# Substitutions in a minibinder against pimeloyl-[acyl-carrier protein] methyl ester esterase

The target is bacterial pimeloyl-[acyl-carrier protein] methyl ester esterase.

Target sequence: MSVSVERFGQGPDLVLLHGWGMNGAVWHGIAQQLAAHYRLHLVDLPGFGNSPLREGSDYSLPWLAEQIAIVLPQKCHLLGWSLGGLVASQLALTQPERLHSLITVASSPCFMARDEWPGIAPKVLTGFNQMLAGDFRQTIERFLAIQAMGSEHARDDIRQLRHWLAERPAPQFAALEAGLGLLADVDLRDELLQLSLPWLRVYGRLDSLVPKASIALLDERYPASHSVVLEKASHAPFISHPQQFVEIVRYFVG

Starting binder sequence: MSRLSQAEKDREYEASLAGLQPLAREALEVGVRIRREAGGGASPAFQRRARRLVLNIAAADESQEERDRRELRELRALLREVRRSQ

Here is the predicted structure of the unmutated complex.
């Protein structure tokens, strides 16, 4: 197993983990600005982009975190988008000595709606699982549309995401399927109470996958973390608001 | 090539803000000044408060202008506090 990483820039190490269905090219819109100040590590998660997934991999969150840990610099700032935020959170819990800070973008310790917890309705994920079994390319396209939903520039954002998806090999079906399972099943809400690292949480106000009500509950649960909500962004604030996103991250990282 | 000092990074950062919304730019500029001028002398609680105000304003758009101006006044008061303690 070899996790592919695109590396460039100089300065403190900043590692970027993409979300479900995508790959490390998704960061190319902000990479030049960041690389002037950081050594960037754009990771392709196993089964996405240039990172092959071997048959028989269990694709659990601990397993993913271990695969990513192999390719991390000794100590870094770690940023995870969406599904990548779960992987980054797992690393922060199990190997905090490897991190200077945690940044989660449009992510949640528990994506699935549950009793008294707002989130993705179970029917939505069931729908994606059903579509995935039939036509995984159409499923990815629908997921791209949901990521941009509500944004003023949704069509441009979708076009940009589609472009970056095409820059690398198509996702493997096993990784797409297992990744939806992680979004449905993972709950780190209790575990993250033990997190002592500096933690920035970035959201788009219009994001339907991490609703505003979840953000308020997360603010209450993790008062030592910093939360930032971009009022006109949806699920990909680094695409719709690249300069604002970059400068917020630079301020936080230092 | 050697890495930039924190002071050099702060000055470059301030220059990079020119294209942002005015209140976001001001908040980030003041936040960088607080960090630079306080150095290691400000308490962790003070630093967390300043950072929270900066990040709130930096994320805002024109629809939240009244809140952002109030929080910017609070942020500028923290900068004055740092300067008085020197």
């Amino acid at each position: 197993m070899s996790v592919s990483v695109e590396r460039f820039g100089q300065g403190p190490d900043l590692v970027l983990l993409h979300g479900w269905g995508m790959n490390g090219a998704v960061w190319h819109g902000i990479a030049q600005q960041l690389a002037a100040h950081y050594r960037l590590h754009l990771v392709d998660l196993p089964g996405f982009g240039n990172s092959p997934l071997r048959e028989g991999s269990d694709y659990s969150l601990p397993w993913l975190a271990e695969q990513i840990a192999i390719v991390l610099p000794q100590k870094c700032h770690l940023l995870g988008w969406s599904l990548g935020g779960l992987v980054a959170s797992q690393l922060a819990l199990t190997q905090p000595e490897r991190l200077h800070s945690l940044i989660t973008v449009a992510s949640s310790p528990c994506f699935m709606a549950r009793d008294e917890w707002p989130g993705i309705a179970p029917k939505v994920l069931t729908g994606f699982n059903q579509m995935l079994a039939g036509d995984f390319r159409q499923t990815i396209e629908r997921f791209l549309a949901i990521q941009a939903m509500g944004s003023e520039h949704a069509r441009d954002d979708i076009r940009q995401l589609r472009h970056w998806l095409a820059e690398r090999p198509a996702p493997q079906f096993a990784a797409l399927e297992a990744g939806l399972g992680l979004l449905a099943d993972v709950d780190l809400r209790d575990e993250l109470l033990q997190l002592s690292l500096p933690w920035l949480r970035v959201y788009g106000r219009l994001d339907s996958l991490v609703p505003k009500a979840s953000i308020a509950l997360l603010d209450e649960r993790y008062p030592a973390s910093h939360s930032v909500v971009l009022e006109k962004a949806s699920h990909a604030p680094f695409i719709s608001h690249p300069q604002q996103f970059v400068e917020i991250v630079r301020y936080f990282v230092g | 090539m050697s890495r930039l000092s924190q002071a050099e990074k702060d000055r470059e950062y301030e220059a990079s803000l020119a294209g942002l919304q005015p209140l976001a730019r001001e908040a980030l500029e003041v936040g960088v000044r607080i960090r630079r001028e306080a150095g290691g002398g400000a308490s962790p609680a003070f630093q967390r408060r300043a950072r929270r105000l900066v990040l709130n304003i930096a994320a805002a758009d024109e629809s939240q202008e009244e809140r952002d101006r109030r929080e910017l006044r609070e942020l500028r008061a923290l900068l004055r506090e740092v300067r008085r303690s020197q």

All structures here are computed, so every effect on binding is a prediction, not a measurement.

## 1. Arg35Phe, Asp61Arg

Binder Arg35 lies against target Tyr251 and hydrogen-bonds to its backbone, while Asp61 touches target Glu231 and forms a salt bridge with Lys232. The variant is predicted to bind far worse and has no reliable placement. Phenylalanine cannot supply that hydrogen bond, and Arg61 may repel the lysine.

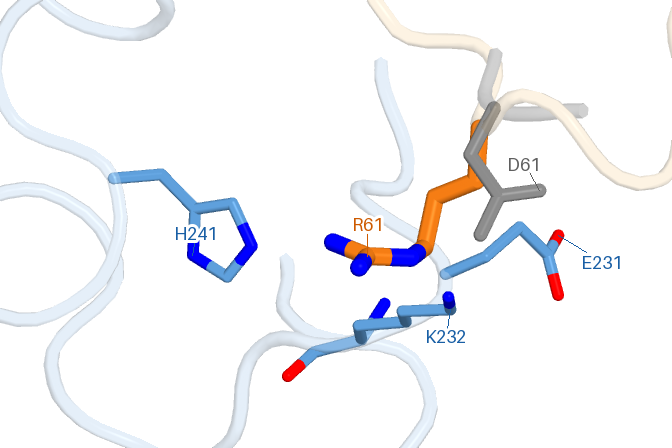
Asp61Arg overlaid on the earlier pose near target Glu231, Lys232 and His241, with the old side chain gray, the new orange and target residues blue. Dashes in these pictures mark polar contacts in a single prediction; the text follows the consensus of the predictions, so the two can differ.

## 2. Ser16Gly, Leu55Met

Binder Ser16 hydrogen-bonds to target Gln243, Glu247 and Arg250; Leu55 rests on target His226, Val228 and Tyr251. The predicted effect is negative. Gly16 keeps only glancing contact, and Met55 trades Tyr251 for target Phe252. Lost hydrogen bonds, a more flexible first helix or altered packing could each contribute.

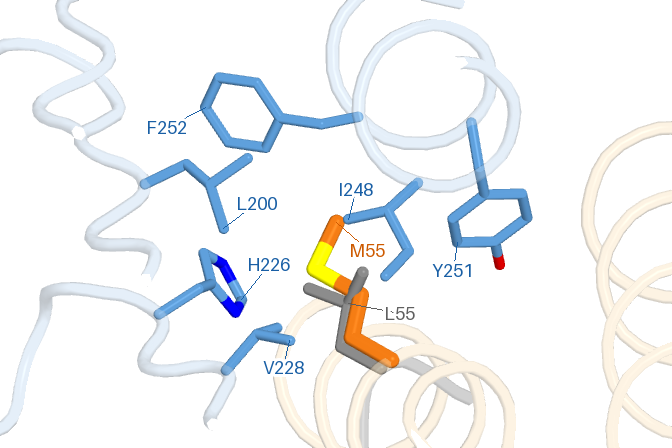
Leu55Met among target His226, Val228, Tyr251 and Phe252.

## 3. Leu28Arg, Ala50Lys, Val54Ile, Ala59Leu

Binder Leu28, Val54 and, marginally, Ala50 meet target Tyr251, while the Ala59 backbone bonds to target Gln244. This variant scores far below the working design, with no dependable pose. Two new positive charges around an aromatic ring may spoil its nonpolar surroundings.

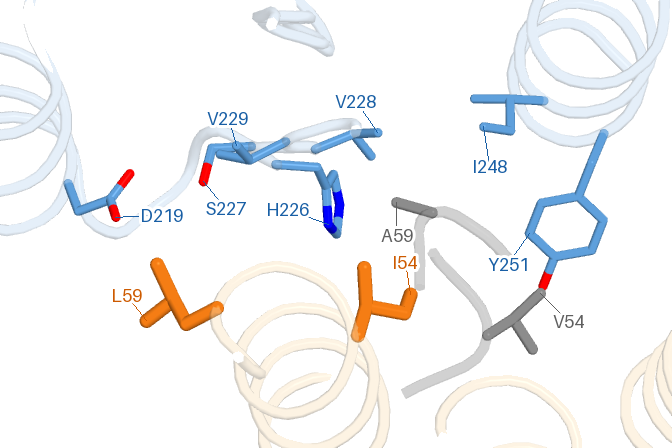
Ala59Leu and Val54Ile overlaid on the earlier pose near target Val228, Ile248 and Tyr251.

## 4. Ala58Ile, Asp61Glu

Binder Ala58 touches target Ile248 and bonds through its backbone to Gln244; Asp61 pairs with target Lys232. The variant is expected to be a much weaker binder, and its placement is uncertain. Since the charge is preserved, crowding by isoleucine or glutamate's extra length are plausible causes.

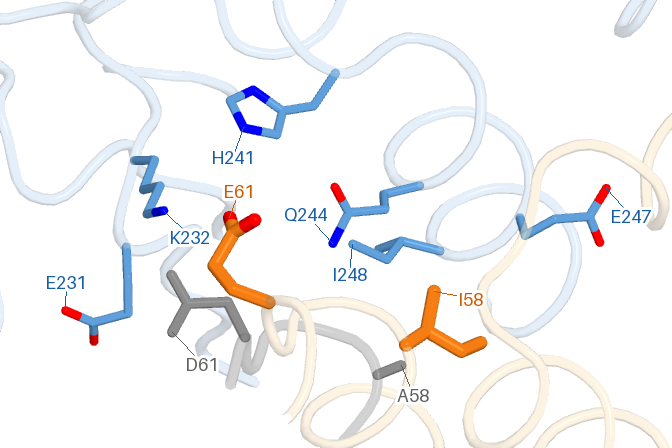
Ala58Ile and Asp61Glu beside target Lys232, Gln244 and Ile248.

## 5. Glu12Pro, Tyr13Met, Leu20Asp, Ala50Met

Binder Glu12 bonds to target His37, Tyr13 covers target Glu247, Arg250 and Tyr251, Leu20 meets target Gln243 and Glu247, and Ala50 grazes Tyr251. The set is predicted to be very harmful, leaving no convincing complex. Proline may disrupt the first helix, and Asp20 may repel Glu247.

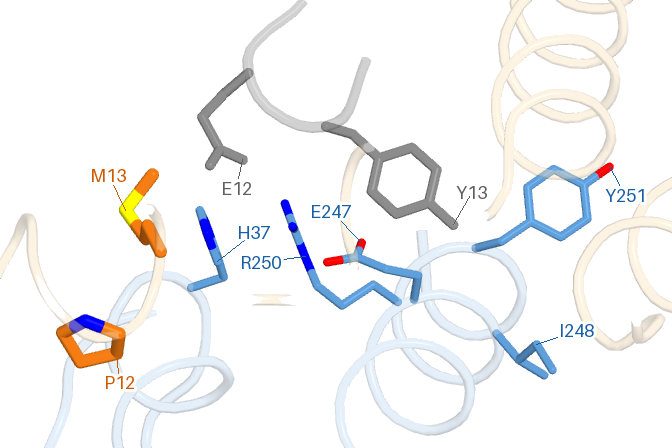
Tyr13Met and Glu12Pro overlaid on the earlier pose near target His37, Glu247, Arg250 and Tyr251.

## 6. Val54Leu, Asp61Asn

Binder Val54 sits against target Tyr251, and Asp61 pairs with target Lys232. These conservative substitutions score far below the working design and yield no trustworthy pose. Asparagine removes the salt bridge's charge, while leucine may fit poorly beside the ring.

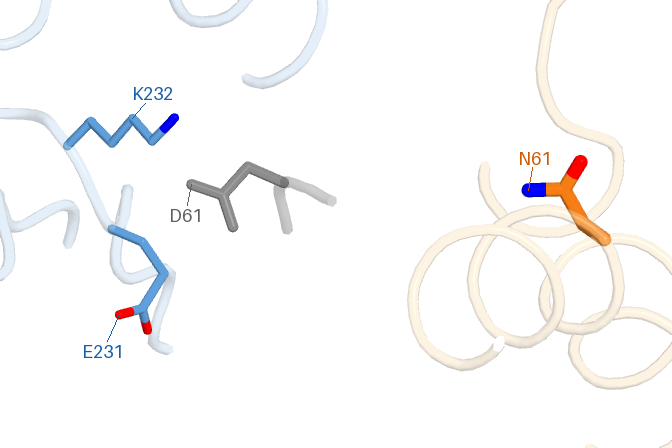
Asp61Asn overlaid on the earlier pose near target Glu231 and Lys232.

## 7. Tyr13Glu, Ala60Gly

Binder Tyr13 contacts target Glu247, Arg250 and Tyr251; Ala60, in the loop after the third helix, only brushes target Gln244. The variant is predicted to bind far better and becomes the working design. The Gly60 backbone now hydrogen-bonds to Gln244, whereas Glu13 scarcely reaches Arg250. Glycine's backbone freedom probably lets the loop settle against the target, although neither substitution is tested alone.

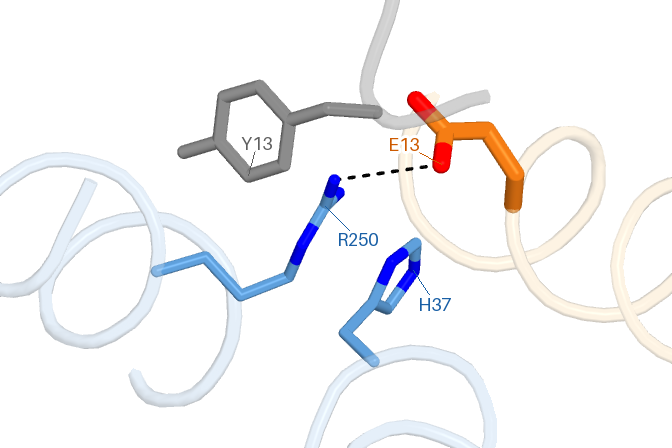
Tyr13Glu near target His37 and Arg250, with the old binder overlaid on the new pose.

## 8. Leu17Lys, Leu55Lys, Ala58Thr, Asp61Gly

Binder Leu55 now lies across target His226, Val228, Ile248 and Tyr251. Binder Leu17, Ala58 and Asp61 meet target Glu247, Gln244 and Glu231, respectively. The predicted effect is strongly negative, and no reliable pose emerges. Burying Lys55 in a largely hydrophobic patch is one likely cost.

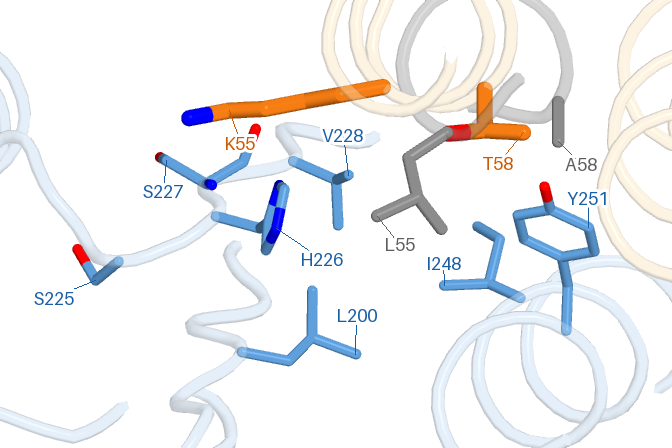
Leu55Lys and Ala58Thr overlaid on the earlier pose near target His226, Val228, Ile248 and Tyr251.

## 9. Arg52Lys, Ala59Glu, Ser63Ala, Gln64Glu

Binder Ala59 contacts target Val228 and Gln244, and Gln64 rests on target Glu231. Binder Arg52 and Ser63 graze target His226 and Glu231, respectively. Binding is predicted to be much worse, with placement unresolved. Glu59 may be too large and polar beside valine, and Glu64 may repel Glu231.

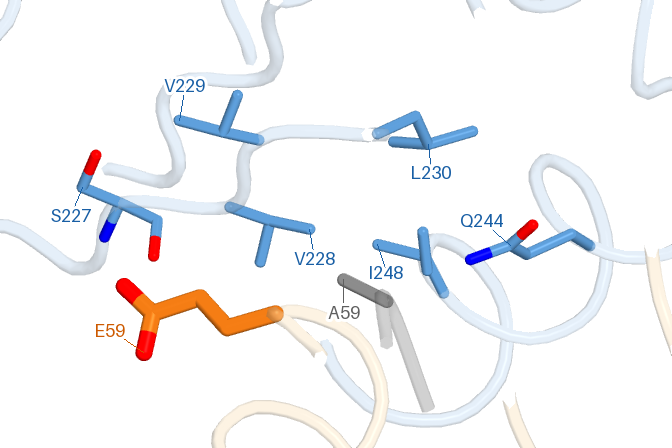
Ala59Glu beside target Val228, Leu230, Gln244 and Ile248.

## 10. Ser16Gln, Ala59Phe

Binder Ser16 hydrogen-bonds to target Glu247, and Ala59 sits against target Val228 and Gln244. The pair scores far below the working design. Gln16 bonds to target Arg250 and Phe59 spreads over target Val228, Glu247 and Ile248, but its backbone bond to Gln244 disappears, and binder Leu17 and Leu20 lose contacts. The larger side chains may wedge the surfaces apart.

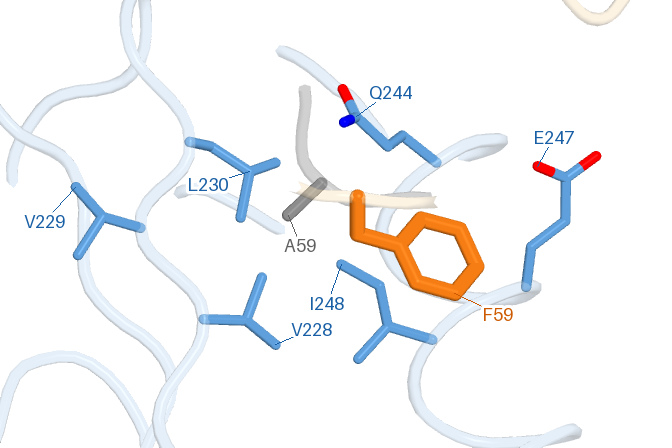
Ala59Phe beside target Val228, Gln244, Glu247 and Ile248.

## 11. Ser2His, Glu13Asp

Binder Ser2 has no lasting target contact, and Glu13 skims target Arg250. The substitutions are predicted to be harmless, scoring about the same, and are not kept. Asp13 gains a salt bridge with Arg250 and a hydrogen bond to target His37. These polar contacts may do little more than replace interactions with water.

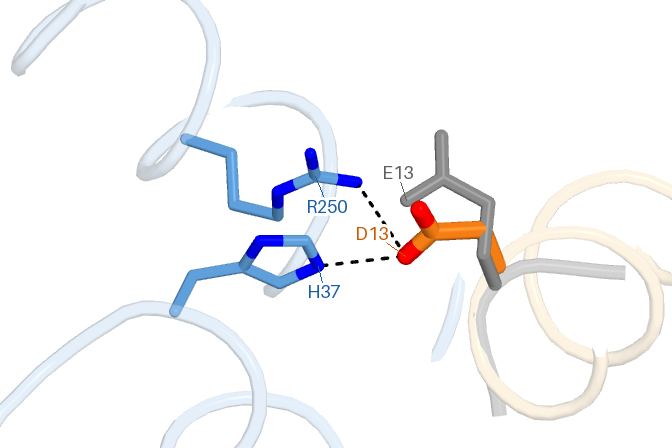
Glu13Asp with target His37 and Arg250.

## 12. Arg3Ser, Lys9Asn, Val54Met, Gln64Arg

Binder Val54 and Gln64 touch target Tyr251 and Glu231, respectively; binder Arg3 and Lys9 make little or no contact. The variant is expected to be a far weaker binder. Arg64 gains a salt bridge with Glu231 and a bond to the target Val229 backbone, and Met54 still meets Tyr251. However, binder Leu17, Leu20 and Ala59 each lose a packing partner, suggesting an unfavorable shift.

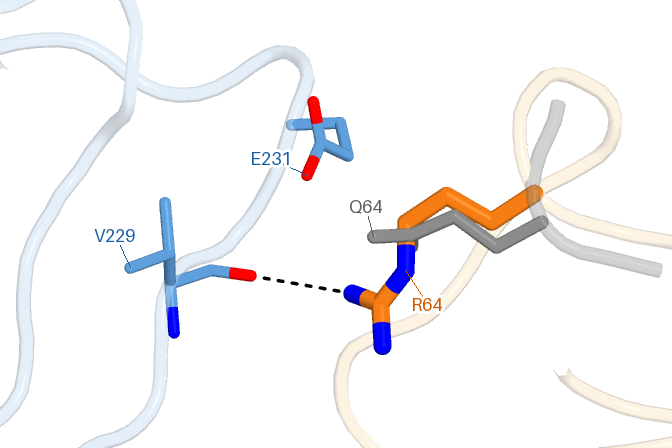
Gln64Arg with target Val229 and Glu231.

## 13. Arg35Gln, Ala59Gly

Binder Arg35 holds target Tyr251 through packing and a hydrogen bond, while Ala59 touches target Val228 and Gln244. The pair is predicted to be harmful. Gln35 hardly reaches Tyr251, and Gly59 keeps its backbone bond but loses Val228. Both replacements seem too short to fill the original roles.

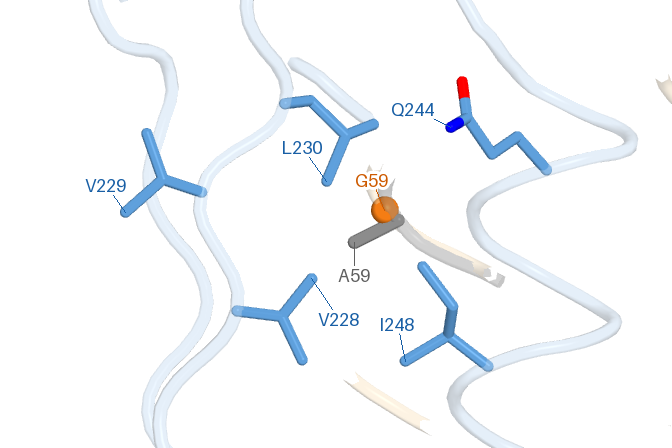
Ala59Gly beside target Val228, Gln244 and Ile248.

## 14. Glu13Trp, Gly31Leu, Arg51Ser, Ala59Trp

Binder Arg51 lies along target His226, Tyr251 and Phe252, and Ala59 meets target Val228 and Gln244. Binder Glu13 and Gly31 brush target Arg250 and Tyr251, respectively. The predicted effect is sharply negative, without a credible pose. Tryptophan probably overfills the space at binder position 59, while Ser51 offers little packing surface.

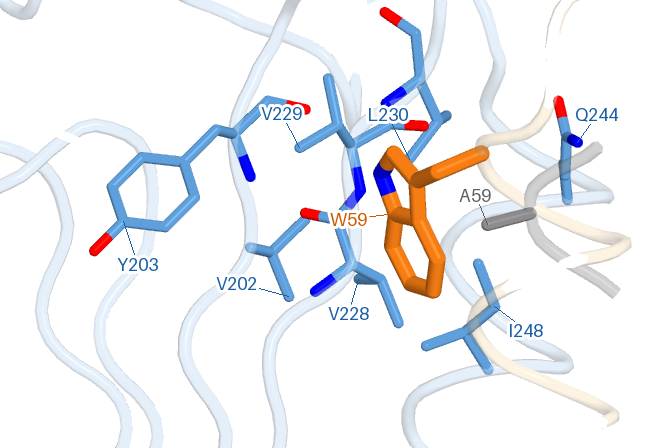
Ala59Trp overlaid on the earlier pose near target Val228, Leu230, Gln244 and Ile248.

## 15. Glu12Asp, Ala50Asp

Binder Glu12 and Ala50 only graze target Gln33 and Tyr251, respectively. The variant scores far below the working design and cannot be placed reliably. Those slight contacts do not explain the drop, though aspartate's low helix propensity might.

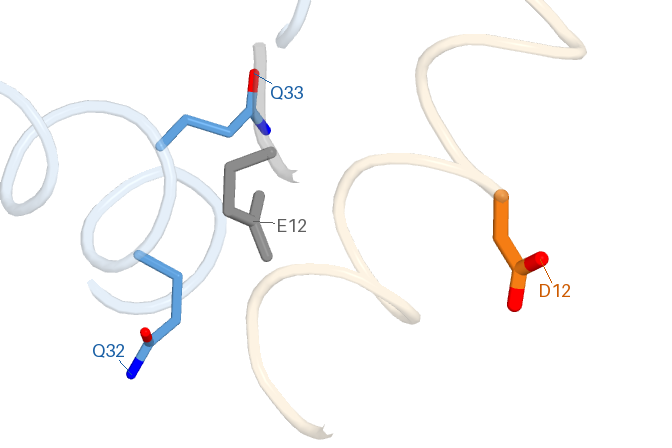
Glu12Asp overlaid on the earlier pose near target Gln32 and Gln33.

## 16. Lys9Gln, Leu28Ile, Arg51Met, Ala59Tyr

Binder Leu28 and Arg51 both adjoin target Tyr251, Ala59 meets target Val228 and Gln244, and binder Lys9 has no steady partner. The set is predicted to bind far worse, leaving the pose uncertain. Bulk at binder position 59 is again a suspect, though the other substitutions may contribute.

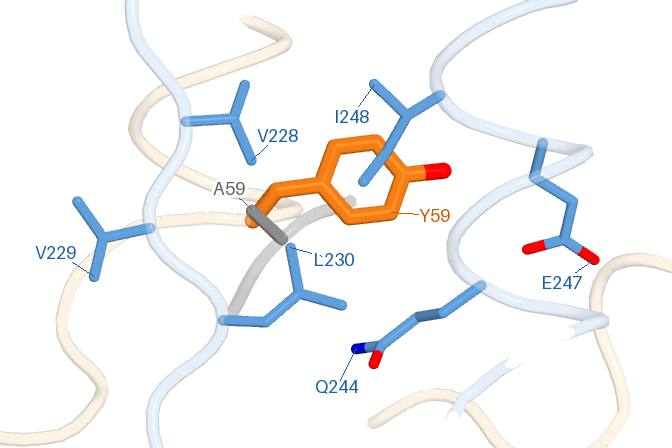
Ala59Tyr beside target Val228, Gln244, Glu247 and Ile248.

## 17. Glu13Tyr, Arg51Lys, Glu66Pro, Arg83Glu

Binder Glu13 skims target Arg250, and Arg51 contacts target His226, Tyr251 and Phe252. Glu66 and Arg83, in the binder's fourth helix, lack steady target contacts. The variant is expected to be a stronger binder and becomes the working design. Tyr13 rests against Arg250, and Lys51 retains His226 and Tyr251. Binder Val32 also reaches Tyr251, and the Ser16 backbone bonds to target Gln243. Better seating of the first two helices may explain the gain, but no single substitution can be credited.

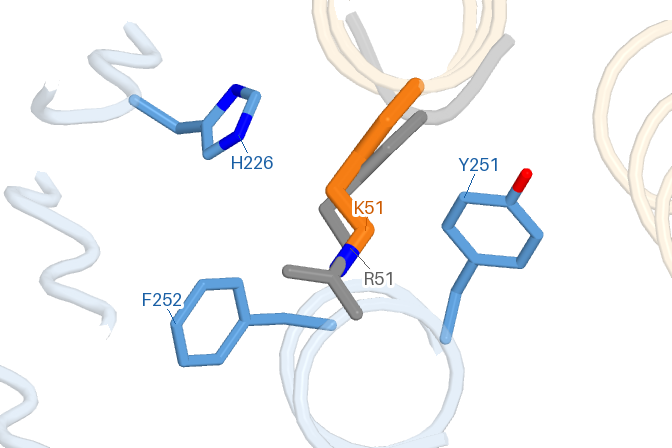
Arg51Lys with target His226, Tyr251 and Phe252.

## The resulting design

Variant 17 is the best overall and is predicted to bind far better than the start. It carries Arg51Lys, Ala60Gly, Glu66Pro and Arg83Glu, with the original Tyr13 restored.

Final binder sequence: MSRLSQAEKDREYEASLAGLQPLAREALEVGVRIRREAGGGASPAFQRRAKRLVLNIAAGDESQEPRDRRELRELRALLREVERSQ

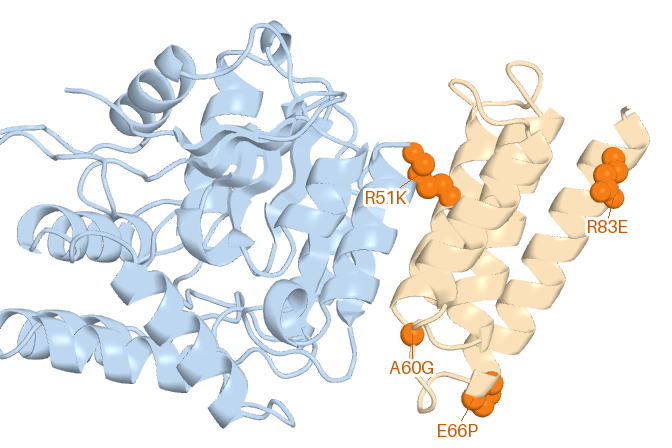
The final complex, with the target pale blue, the binder pale orange and side chains that differ from the start as orange spheres.

## What the predictions favor

Because substitutions come in groups, preferences at individual positions are inferences. The predictions favor surrounding target Tyr251 with medium-sized hydrophobic side chains: binder Leu28, Val32, Val54 and Leu55, the last also covering target His226 and Val228. Long basic side chains complete this patch, with binder Arg35 bonding to the tyrosine's backbone and lysine or arginine at position 51 lying alongside.

At target Gln244, they favor small residues that bring the backbone close enough to hydrogen-bond: binder Ala58, Ala59 and Gly60. Binder Tyr13, Ser16, Leu17 and Leu20 line the target helix from Gln243 to Arg250, while the binder's polar loop residues Asp61, Glu62 and Gln64 meet target Glu231 and Lys232.

The predictions disfavor larger residues at binder positions 58 and 59, charges at positions 17, 20, 28, 50 and 55, and replacement of Arg35, Val54 or Asp61. An added salt bridge at the edge does not appear to compensate for disturbed packing.